The target is an RloB-like protein from Micromonosporaceae.

Target sequence: MGRRMASRRRAEDQRGFQVPAPRERGRVGARRVTDLRRRPAVREQRRTVLIVTNGESTERAYFTGLKHDRATHRVMVAVERGSPLEVVRGAARRRDTDDVDEAWAVCDVDQYRTREADAEASATQVRLVWSNPCFEIWLLLHHADCSGFVPNAAKASAKLARHVRRWDKTALDFDEFRDSVDDAVRRAKLLGEPPVANPSTAVWQVVEALG

Starting minibinder: MENFEKFSEEERKQAGIDLIEKLQELYYEAKQLAEELKEKGDLEKAKELEEFMKEQSKLILEVKGEGAGNGDISLMEKMEEMNKKAEEVLKELR

Folding the sequences together gives this model.
């Protein structure tokens, strides 16, 4: 009788820990199991990661480009219209319907209610990440530091437009961001935590989950 | 204090949005001042300011949790009072 070892927590990066955590769906033949000098942990098992966003243009295009550029896992990108609560619920439904190992909801803080979405994410084990005020902060961090107060989405978009030639939220070109993803991760980690800190974004966690 | 009960529904929604924007701005200013005070070695003032910022952050979380433009008069009154207090604290500790 196996228990549902989901409680085994895949959030194993707990100890800021060593990188290689190896293992695999062995296609490899049997080996001497008792003679193991430090074997490199091989994380060859591909996981399926679901990313659900509200945005049909900007966020979907970004994560689609990101998955093709650097994901080592199978990545599914989907859109759920509506409030952050609806995005979280959609992520949970899709995870339950599909063979998905982890599900992420990517949402803007802006003027939305965060409490009910956070509670739903906790209850359904969906990983909810916020950007304050909005996803454009994450995009801006690819090009520049941004520690000054950003009161709303319109101001965030205006700042982004100063760095992306012909910025068009309906036609994001991932090539404008491709080479700077690691810079964005670094910059985002220097900001405070959403939803209190402004500006701030937790999207860097999604990037690290891809592989 | 404004009498938010006399506002129309649209006026209450906009007032809530304006209040949370101001609250976040004052929190940002408080954070900047606390960092400056630490760099100058004025650790007691920095600590006092950081304790006040805990009150601000709790209210920000409450308001963001409920939705800033929801017209909740109790939240708007809390924000207005906090913003007035924040301006006084920043003036005294600068």
């Amino acid at each position: 009788m196996g228990r549902r070892m989901a409680s085994r927590r895949r959030a194993e990066d707990q100890r800021g820990f060593q990188v290689p955590a190896p293992r695999e769906r062995g296609r490899v033949g049997a080996r001497r199991v008792t003679d193991l000098r430090r074997r490199p942990a091989v994380r060859e098992q591909r996981r399926t990661v679901l990313i659900v966003t509200n945005g049909e243009s900007t966020e979907r295009a970004y994560f689609t480009g990101l998955k093709h550029d650097r994901a080592t896992h199978r990545v599914m990108v989907a859109v759920e219209r509506g409030s952050p609560l609806e995005v979280v619920r959609g992520a949970a439904r899709r995870r339950d319907t599909d063979d998905v190992d982890e599900a992420w909801a990517v949402c803007d803080v802006d003027q939305y209610r965060t409490r009910e979405a956070d509670a739903e994410a906790s209850a359904t084990q969906v990983r909810l990440v916020w950007s304050n005020p909005c996803f454009e902060i994450w995009l801006l961090l690819h090009h520049a530091d941004c520690s000054g107060f950003v009161p709303n989405a319109a101001k965030a978009s205006a700042k982004l437009a100063r760095h992306v030639r012909r910025w068009d939220k309906t036609a994001l070109d991932f090539d404008e961001f491709r080479d700077s993803v690691d810079d964005a991760v670094r910059r985002a980690k220097l900001l405070g935590e959403p939803p209190v800190a402004n500006p701030s974004t937790a999207v860097w966690q999604v990037v690290e989950a891809l592989g | 204090m404004e009498n938010f009960e006399k506002f129309s529904e649209e006026e209450r929604k906009q007032a809530g949005i304006d209040l949370i924007e101001k609250l976040q701005e004052l929190y940002y200013e408080a954070k900047q001042l606390a960092e400056e005070l630490k760099e100058k070695g004025d650790l007691e003032k920095a600590k006092e300011l950081e304790e006040f910022m805990k009150e601000q952050s709790k209210l920000i979380l409450e308001v963001k949790g409920e939705g800033a433009g929801n017209g909740d008069i109790s939240l708007m009154e809390k924000m207005e009072e906090m913003n007035k207090k924040a301006e006084e604290v920043l003036k005294e500790l600068r």

Every structure here is predicted, and every effect comes from a computed assessment of the interface, not from a measurement.

The first round tries p.Glu66Gln in the binder's second helix, and it is predicted to be harmless. Glu66 lies against the target's Arg115 and forms a salt bridge with it, while its backbone hydrogen bonds to the target's Arg113. Neutral glutamine only grazes these arginines, so the charge pair seems dispensable. With nothing gained, the starting design remains the parent, the best design so far on which each round builds.

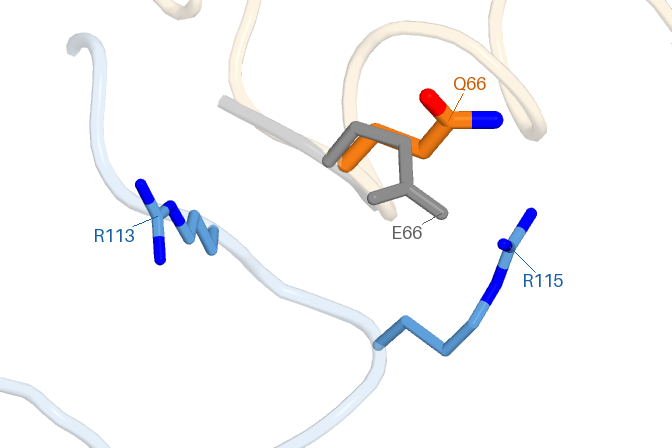
The p.Glu66Gln site, with the old side chain in gray, the new one in orange and target residues Arg113 and Arg115 in blue. Here and below, any dashes link polar atoms that lie close in one sampled model; the description keeps to bonds found in a majority of the models.

Next, p.Ile17Ser in the first helix scores below the parent. Isoleucine rests against the target's Gln111, whereas the serine variant cannot be placed on the target with confidence. Serine is smaller, more polar and less suited to a helix, so the cost could lie in lost contact or in a less stable binder.

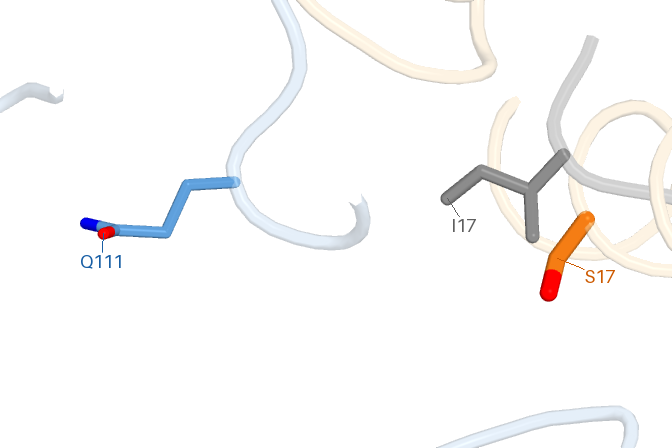
The p.Ile17Ser site beside the target's Gln111.

In the same helix, p.Gln24Tyr is predicted to be harmful. Gln24 sits against the target's Phe149, which might seem a natural partner for another aromatic ring. No reliable arrangement of the complex emerges with tyrosine, however, perhaps because the rigid ring does not fit where a slender, flexible amide does.

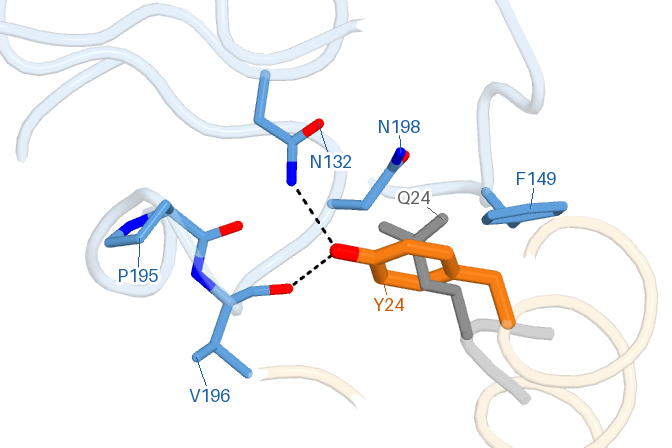
The p.Gln24Tyr site among target residues Asn132, Phe149, Pro195, Val196 and Asn198.

One helical turn along, p.Tyr28Ile scores far below the parent. The tyrosine covers a target loop at Ser147, Gly148 and Phe149, and without it the binder's placement becomes uncertain. Glycine leaves the loop's backbone accessible to a flat ring, and short, branched isoleucine probably cannot cover the same surface.

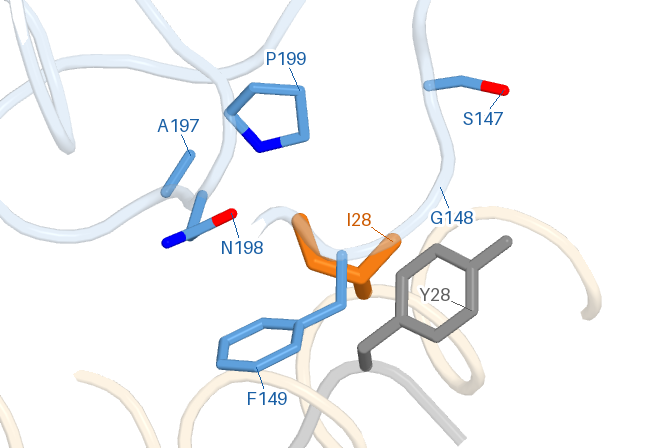
The p.Tyr28Ile site with the target's Ser147 to Phe149 and Ala197 to Pro199.

Round five brings p.Leu61Glu to the second helix, and the design scores below the parent. Leu61 makes hydrophobic contact with the target's Pro195 and Val196. The glutamate variant gives no trustworthy structure to inspect, but a charge would be expected to fare poorly against these nonpolar side chains, which cannot replace the water it must shed.

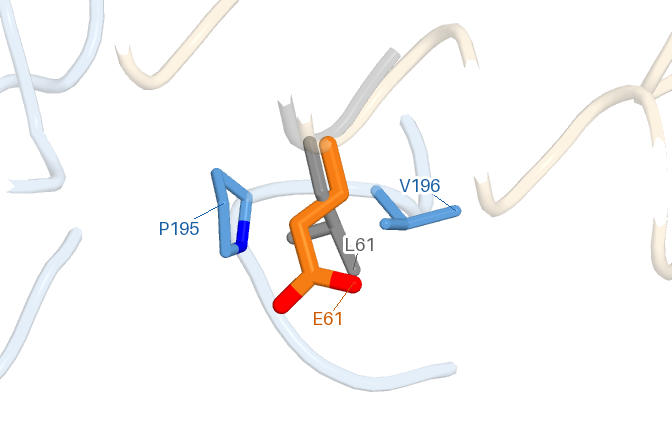
The p.Leu61Glu site facing the target's Pro195 and Val196.

Next door, p.Ile60Met is predicted to be very harmful. Ile60 also touches the target's Val196, and methionine leaves the docking in doubt. Both side chains are hydrophobic, which suggests that shape matters here: a long, flexible chain may be a poor substitute for a compact, branched one.

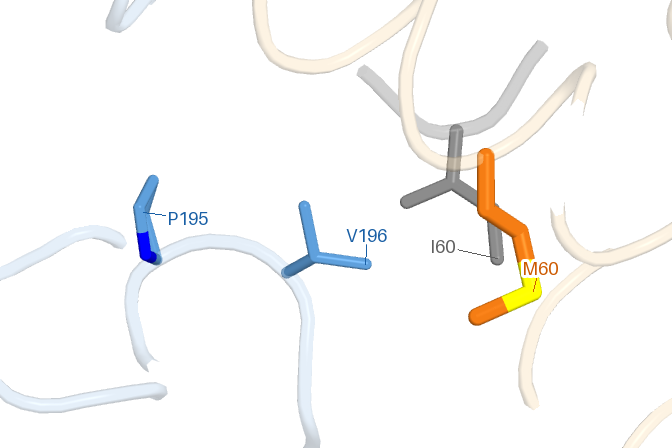
The p.Ile60Met site near target residues Pro195 and Val196.

Round seven tries p.Tyr28His, which scores above the parent. Histidine keeps a flat ring against the target's Gly148 and Phe149, and it hydrogen bonds to the backbone of Ser147, a residue that tyrosine merely touches in the parent. Together with the isoleucine result, this suggests that the loop favors an aromatic ring with a well-placed polar group. The His28 design becomes the parent.

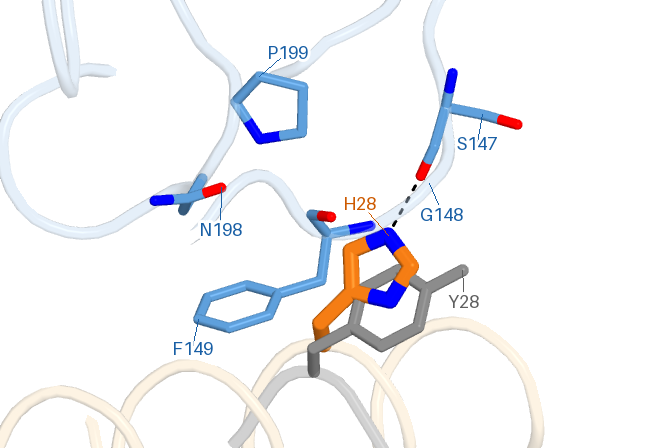
The p.Tyr28His site with the target's Ser147, Gly148, Phe149, Asn198 and Pro199.

Round eight combines p.Ile20Phe, p.His28Trp and p.Lys64Ala, and the set is predicted to be helpful. Tryptophan, which like histidine has a ring NH, keeps the hydrogen bond to the target's Ser147 backbone and spreads across Ser147, Gly148 and Phe149. Ala64 retains the backbone hydrogen bonds to the target's Thr114, trading lysine's contact with Val109 for one with Pro195. Binder position 20 has no consistent target contact before or after.

Elsewhere, the binder's Gln24 gains a hydrogen bond to the target's Asn198, and the binder's Gly65 pairs its backbone with that of Thr114. The binder's Ile17 loosens from Gln111, and its Glu66 loses the backbone bond to Arg113. No single mutation can be given the credit, and all three are carried into the new parent.

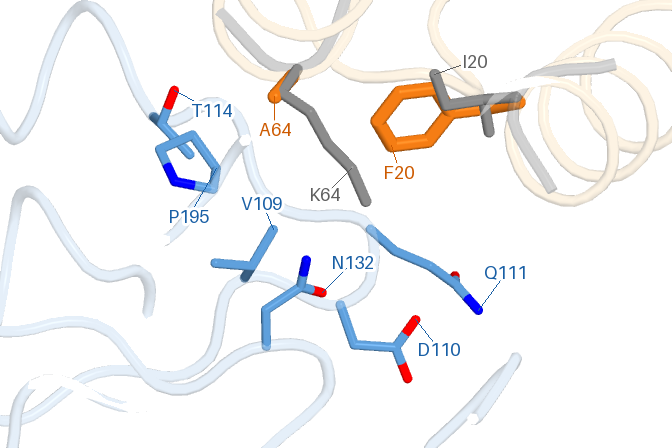
The p.Lys64Ala and p.Ile20Phe sites with target residues including Val109, Gln111, Thr114 and Pro195.

Together, p.Ile17Val, p.Tyr27Gln and p.Gly65Ser score far below this parent. Valine gives up the faint remaining contact with the target's Gln111. Gln27 only skims the target's Val196, where tyrosine sat firmly, and the binder's Ser57 loses hold of that valine too. Ser65 leans on the target's Arg115 but loses the backbone pairing with Thr114. Either the thinner cover on Val196 or the disturbed backbone bonding could explain the drop.

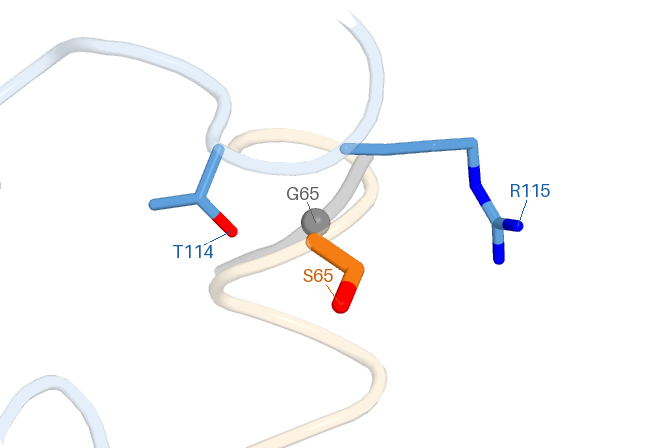
The p.Gly65Ser site beside the target's Thr114 and Arg115.

In round ten, p.Ser57Ala, p.Ala64Ser and p.Gly65Ala are predicted to be strongly harmful as a group. Binder positions 57 and 64 keep their contacts. Ala65 touches the target's Arg115 and still bonds to its backbone, but glycine's hydrogen bonds to the target's Thr114 disappear. The binder's Gln24 also loses its bond to Asn198, and its Glu66 no longer lies along Arg115. Glycine may allow a close backbone approach that alanine hinders, though this round does not isolate that change.

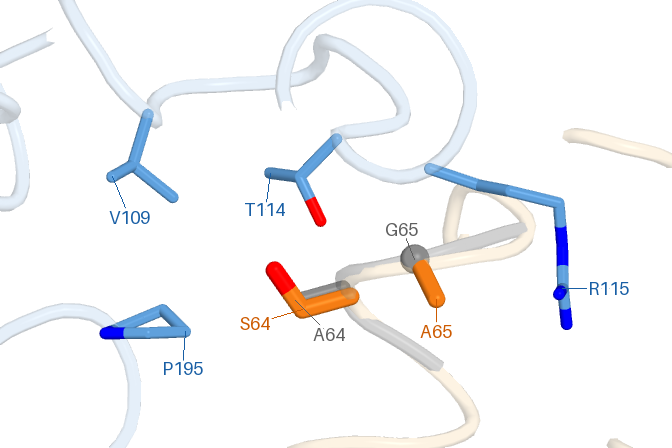
The p.Ala64Ser and p.Gly65Ala sites with target residues Val109, Thr114, Arg115 and Pro195.

Near the binder's N-terminus, p.Glu2Lys scores about level with the parent. This loop position makes no lasting contact with the target as either residue, which is probably why reversing its charge matters so little. The mutation is not kept.

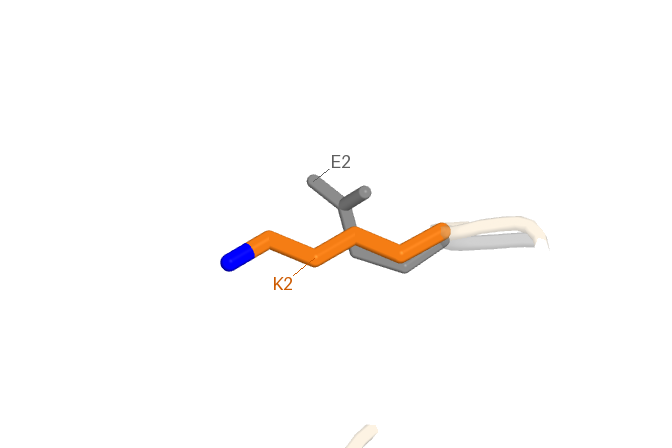
The p.Glu2Lys site, with no target residue close enough to be drawn.

Round twelve joins p.Glu25Gln, p.Trp28Tyr and p.Ala64Tyr, and it scores far below the parent. Gln25 stays against the target's Phe149. Tyr28 also touches Phe149, but leaves Ser147 and Gly148 for the target's Asn198, bonding to its backbone. Tyr64 keeps the backbone bonds to the target's Thr114, exchanges Pro195 for Val109 and Val196, and hydrogen bonds to Asn132.

Meanwhile the binder's Tyr27 and Ser57 lose their contact with Val196, and its Gln24 loses the bond to Asn198. The new tyrosines may be making their contacts at the expense of more useful ones.

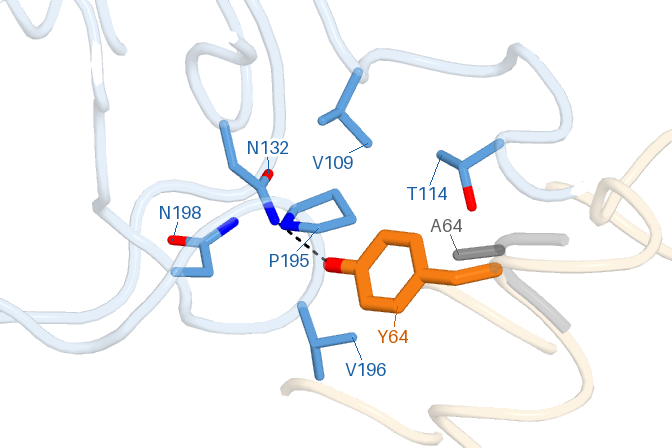
The p.Ala64Tyr site among target residues including Val109, Thr114, Asn132 and Val196.

Tried alone, p.Glu25Gln is predicted to be harmless. Glutamate and glutamine are similar in shape and both rest on the target's Phe149, so the charge appears unimportant. This points to one or both tyrosines as the source of the previous round's loss. The parent keeps Glu25.

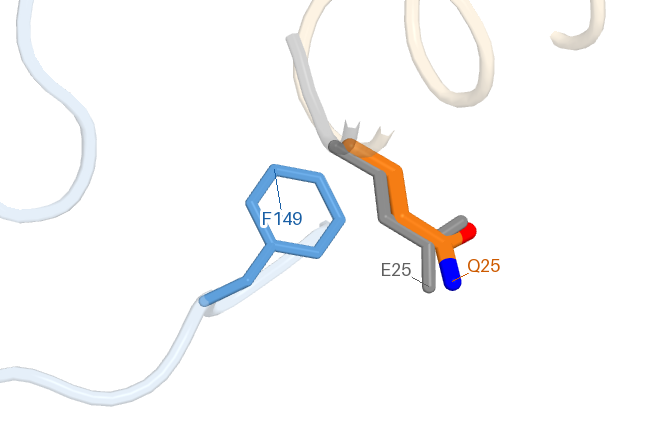
The p.Glu25Gln site next to the target's Phe149.

With p.Ser57Phe, the design scores far below the parent. The small serine fits against the target's Val196, while the phenylalanine variant has no dependable predicted placement. Although a hydrophobic ring suits valine chemically, there is probably too little room, as the binder's Tyr27, Ile60 and Leu61 already gather around the same residue.

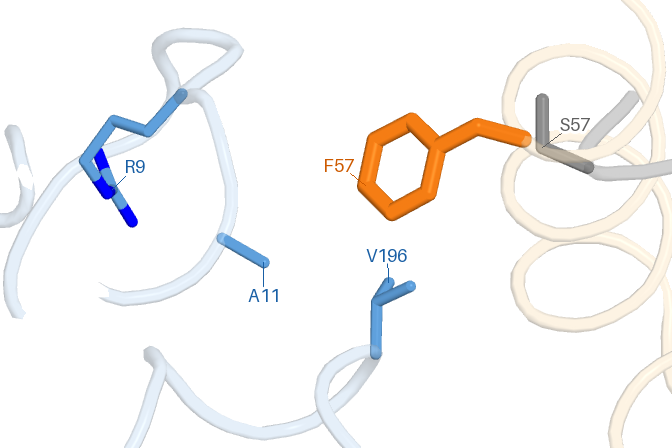
The p.Ser57Phe site with target residues Arg9, Ala11 and Val196.

The combination of p.Phe20Met, p.Trp28Tyr and p.Ala64Leu is predicted to be harmful. Binder position 20 still has no regular partner on the target. This time Tyr28 hydrogen bonds to the backbone of the target's Ser147 and Gly148 and touches Gly148, Phe149 and Pro199, while Leu64 keeps alanine's contacts.

The losses show up nearby, where the binder's Gln24, Ser57 and Leu61 give up their interactions with the target's Asn198, Val196 and Pro195, respectively. Extra bulk at position 64 may nudge these neighbors away, but the mutations cannot be separated. A bond to Ser147 evidently does not ensure a good outcome by itself.

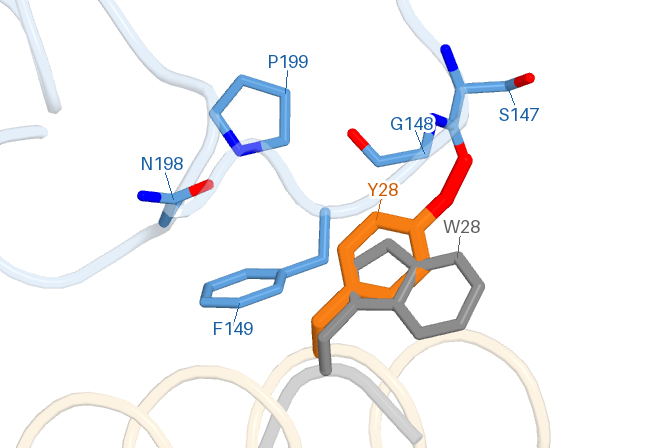
The p.Trp28Tyr site with the target's Ser147, Gly148, Phe149, Asn198 and Pro199.

Round sixteen introduces p.Lys31Gln, p.Ile60Val and p.Gly65Asn, which together score below the parent. Gln31, in the first helix, loses lysine's marginal contact with the target's Gly192, and Val60 still reaches the target's Val196. Asn65 preserves glycine's backbone bonds, adds a side-chain hydrogen bond to the target's Thr114 and touches Arg115. The binder's Ile17 regains contact with Gln111, but its Ser57 and Glu66 lose their close fit to Val196 and Arg115. These mixed changes do not clearly explain the result, and the parent stays.

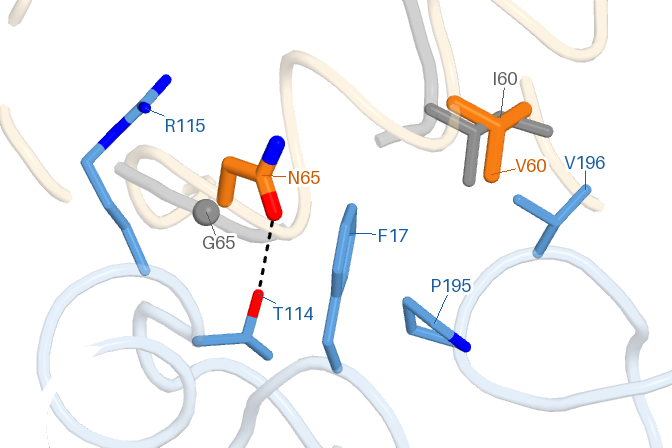
The p.Gly65Asn and p.Ile60Val sites with target residues including Thr114, Arg115, Pro195 and Val196.

The best design overall is the one from round eight, which differs from the start by p.Ile20Phe, p.Tyr28Trp and p.Lys64Ala. It scores far above the starting design, and its interface is predicted with confidence.

Final sequence: MENFEKFSEEERKQAGIDLFEKLQELYWEAKQLAEELKEKGDLEKAKELEEFMKEQSKLILEVAGEGAGNGDISLMEKMEEMNKKAEEVLKELR

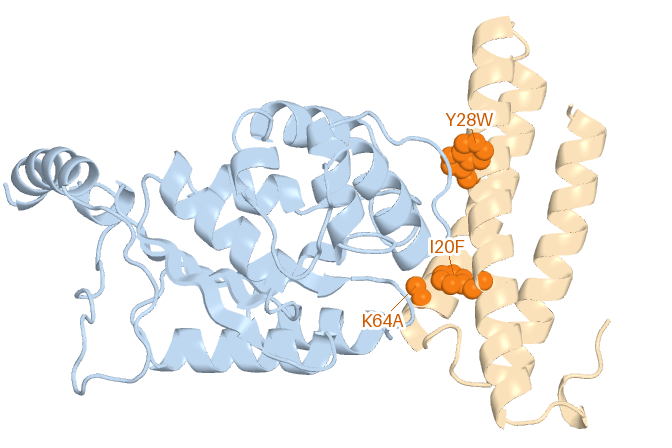
The whole final complex, with the target in pale blue, the binder in pale orange and the changed side chains Phe20, Trp28 and Ala64 as orange spheres.

Against this target, the predictions favor a first helix that covers the target loop from Ser147 to Pro151. Binder position 28 does best with a flat ring that can donate a hydrogen bond to the Ser147 backbone: histidine helps on its own, tryptophan is part of the best design, and isoleucine fares very badly. The binder's Glu21, Gln24 and Glu25 surround the target's Phe149. Glutamine, which also bonds to the target's Asn132 and Asn198 in the final model, is preferred to tyrosine at 24, and isoleucine is preferred to serine at 17.

Around the target's Pro195 and Val196, the predictions favor a snug, largely hydrophobic fit, supplied by the binder's branched Ile60, nonpolar Leu61, small Ser57 and aromatic Tyr27. Along the target's Thr114 and Arg115, they favor backbone hydrogen bonds from binder positions 64 and 65. Alanine and glycine serve there in the best design, and every design that replaces them scores lower, though always with other mutations present.

The charges at binder positions 2, 25 and 66 appear to matter little. The changes predicted to be worth avoiding are a large ring at 24 or 57, loss of the ring at 28, methionine at 60 and a negative charge at 61, along with combinations that gain new contacts while loosening the binder's hold on the target's Val196 and Asn198.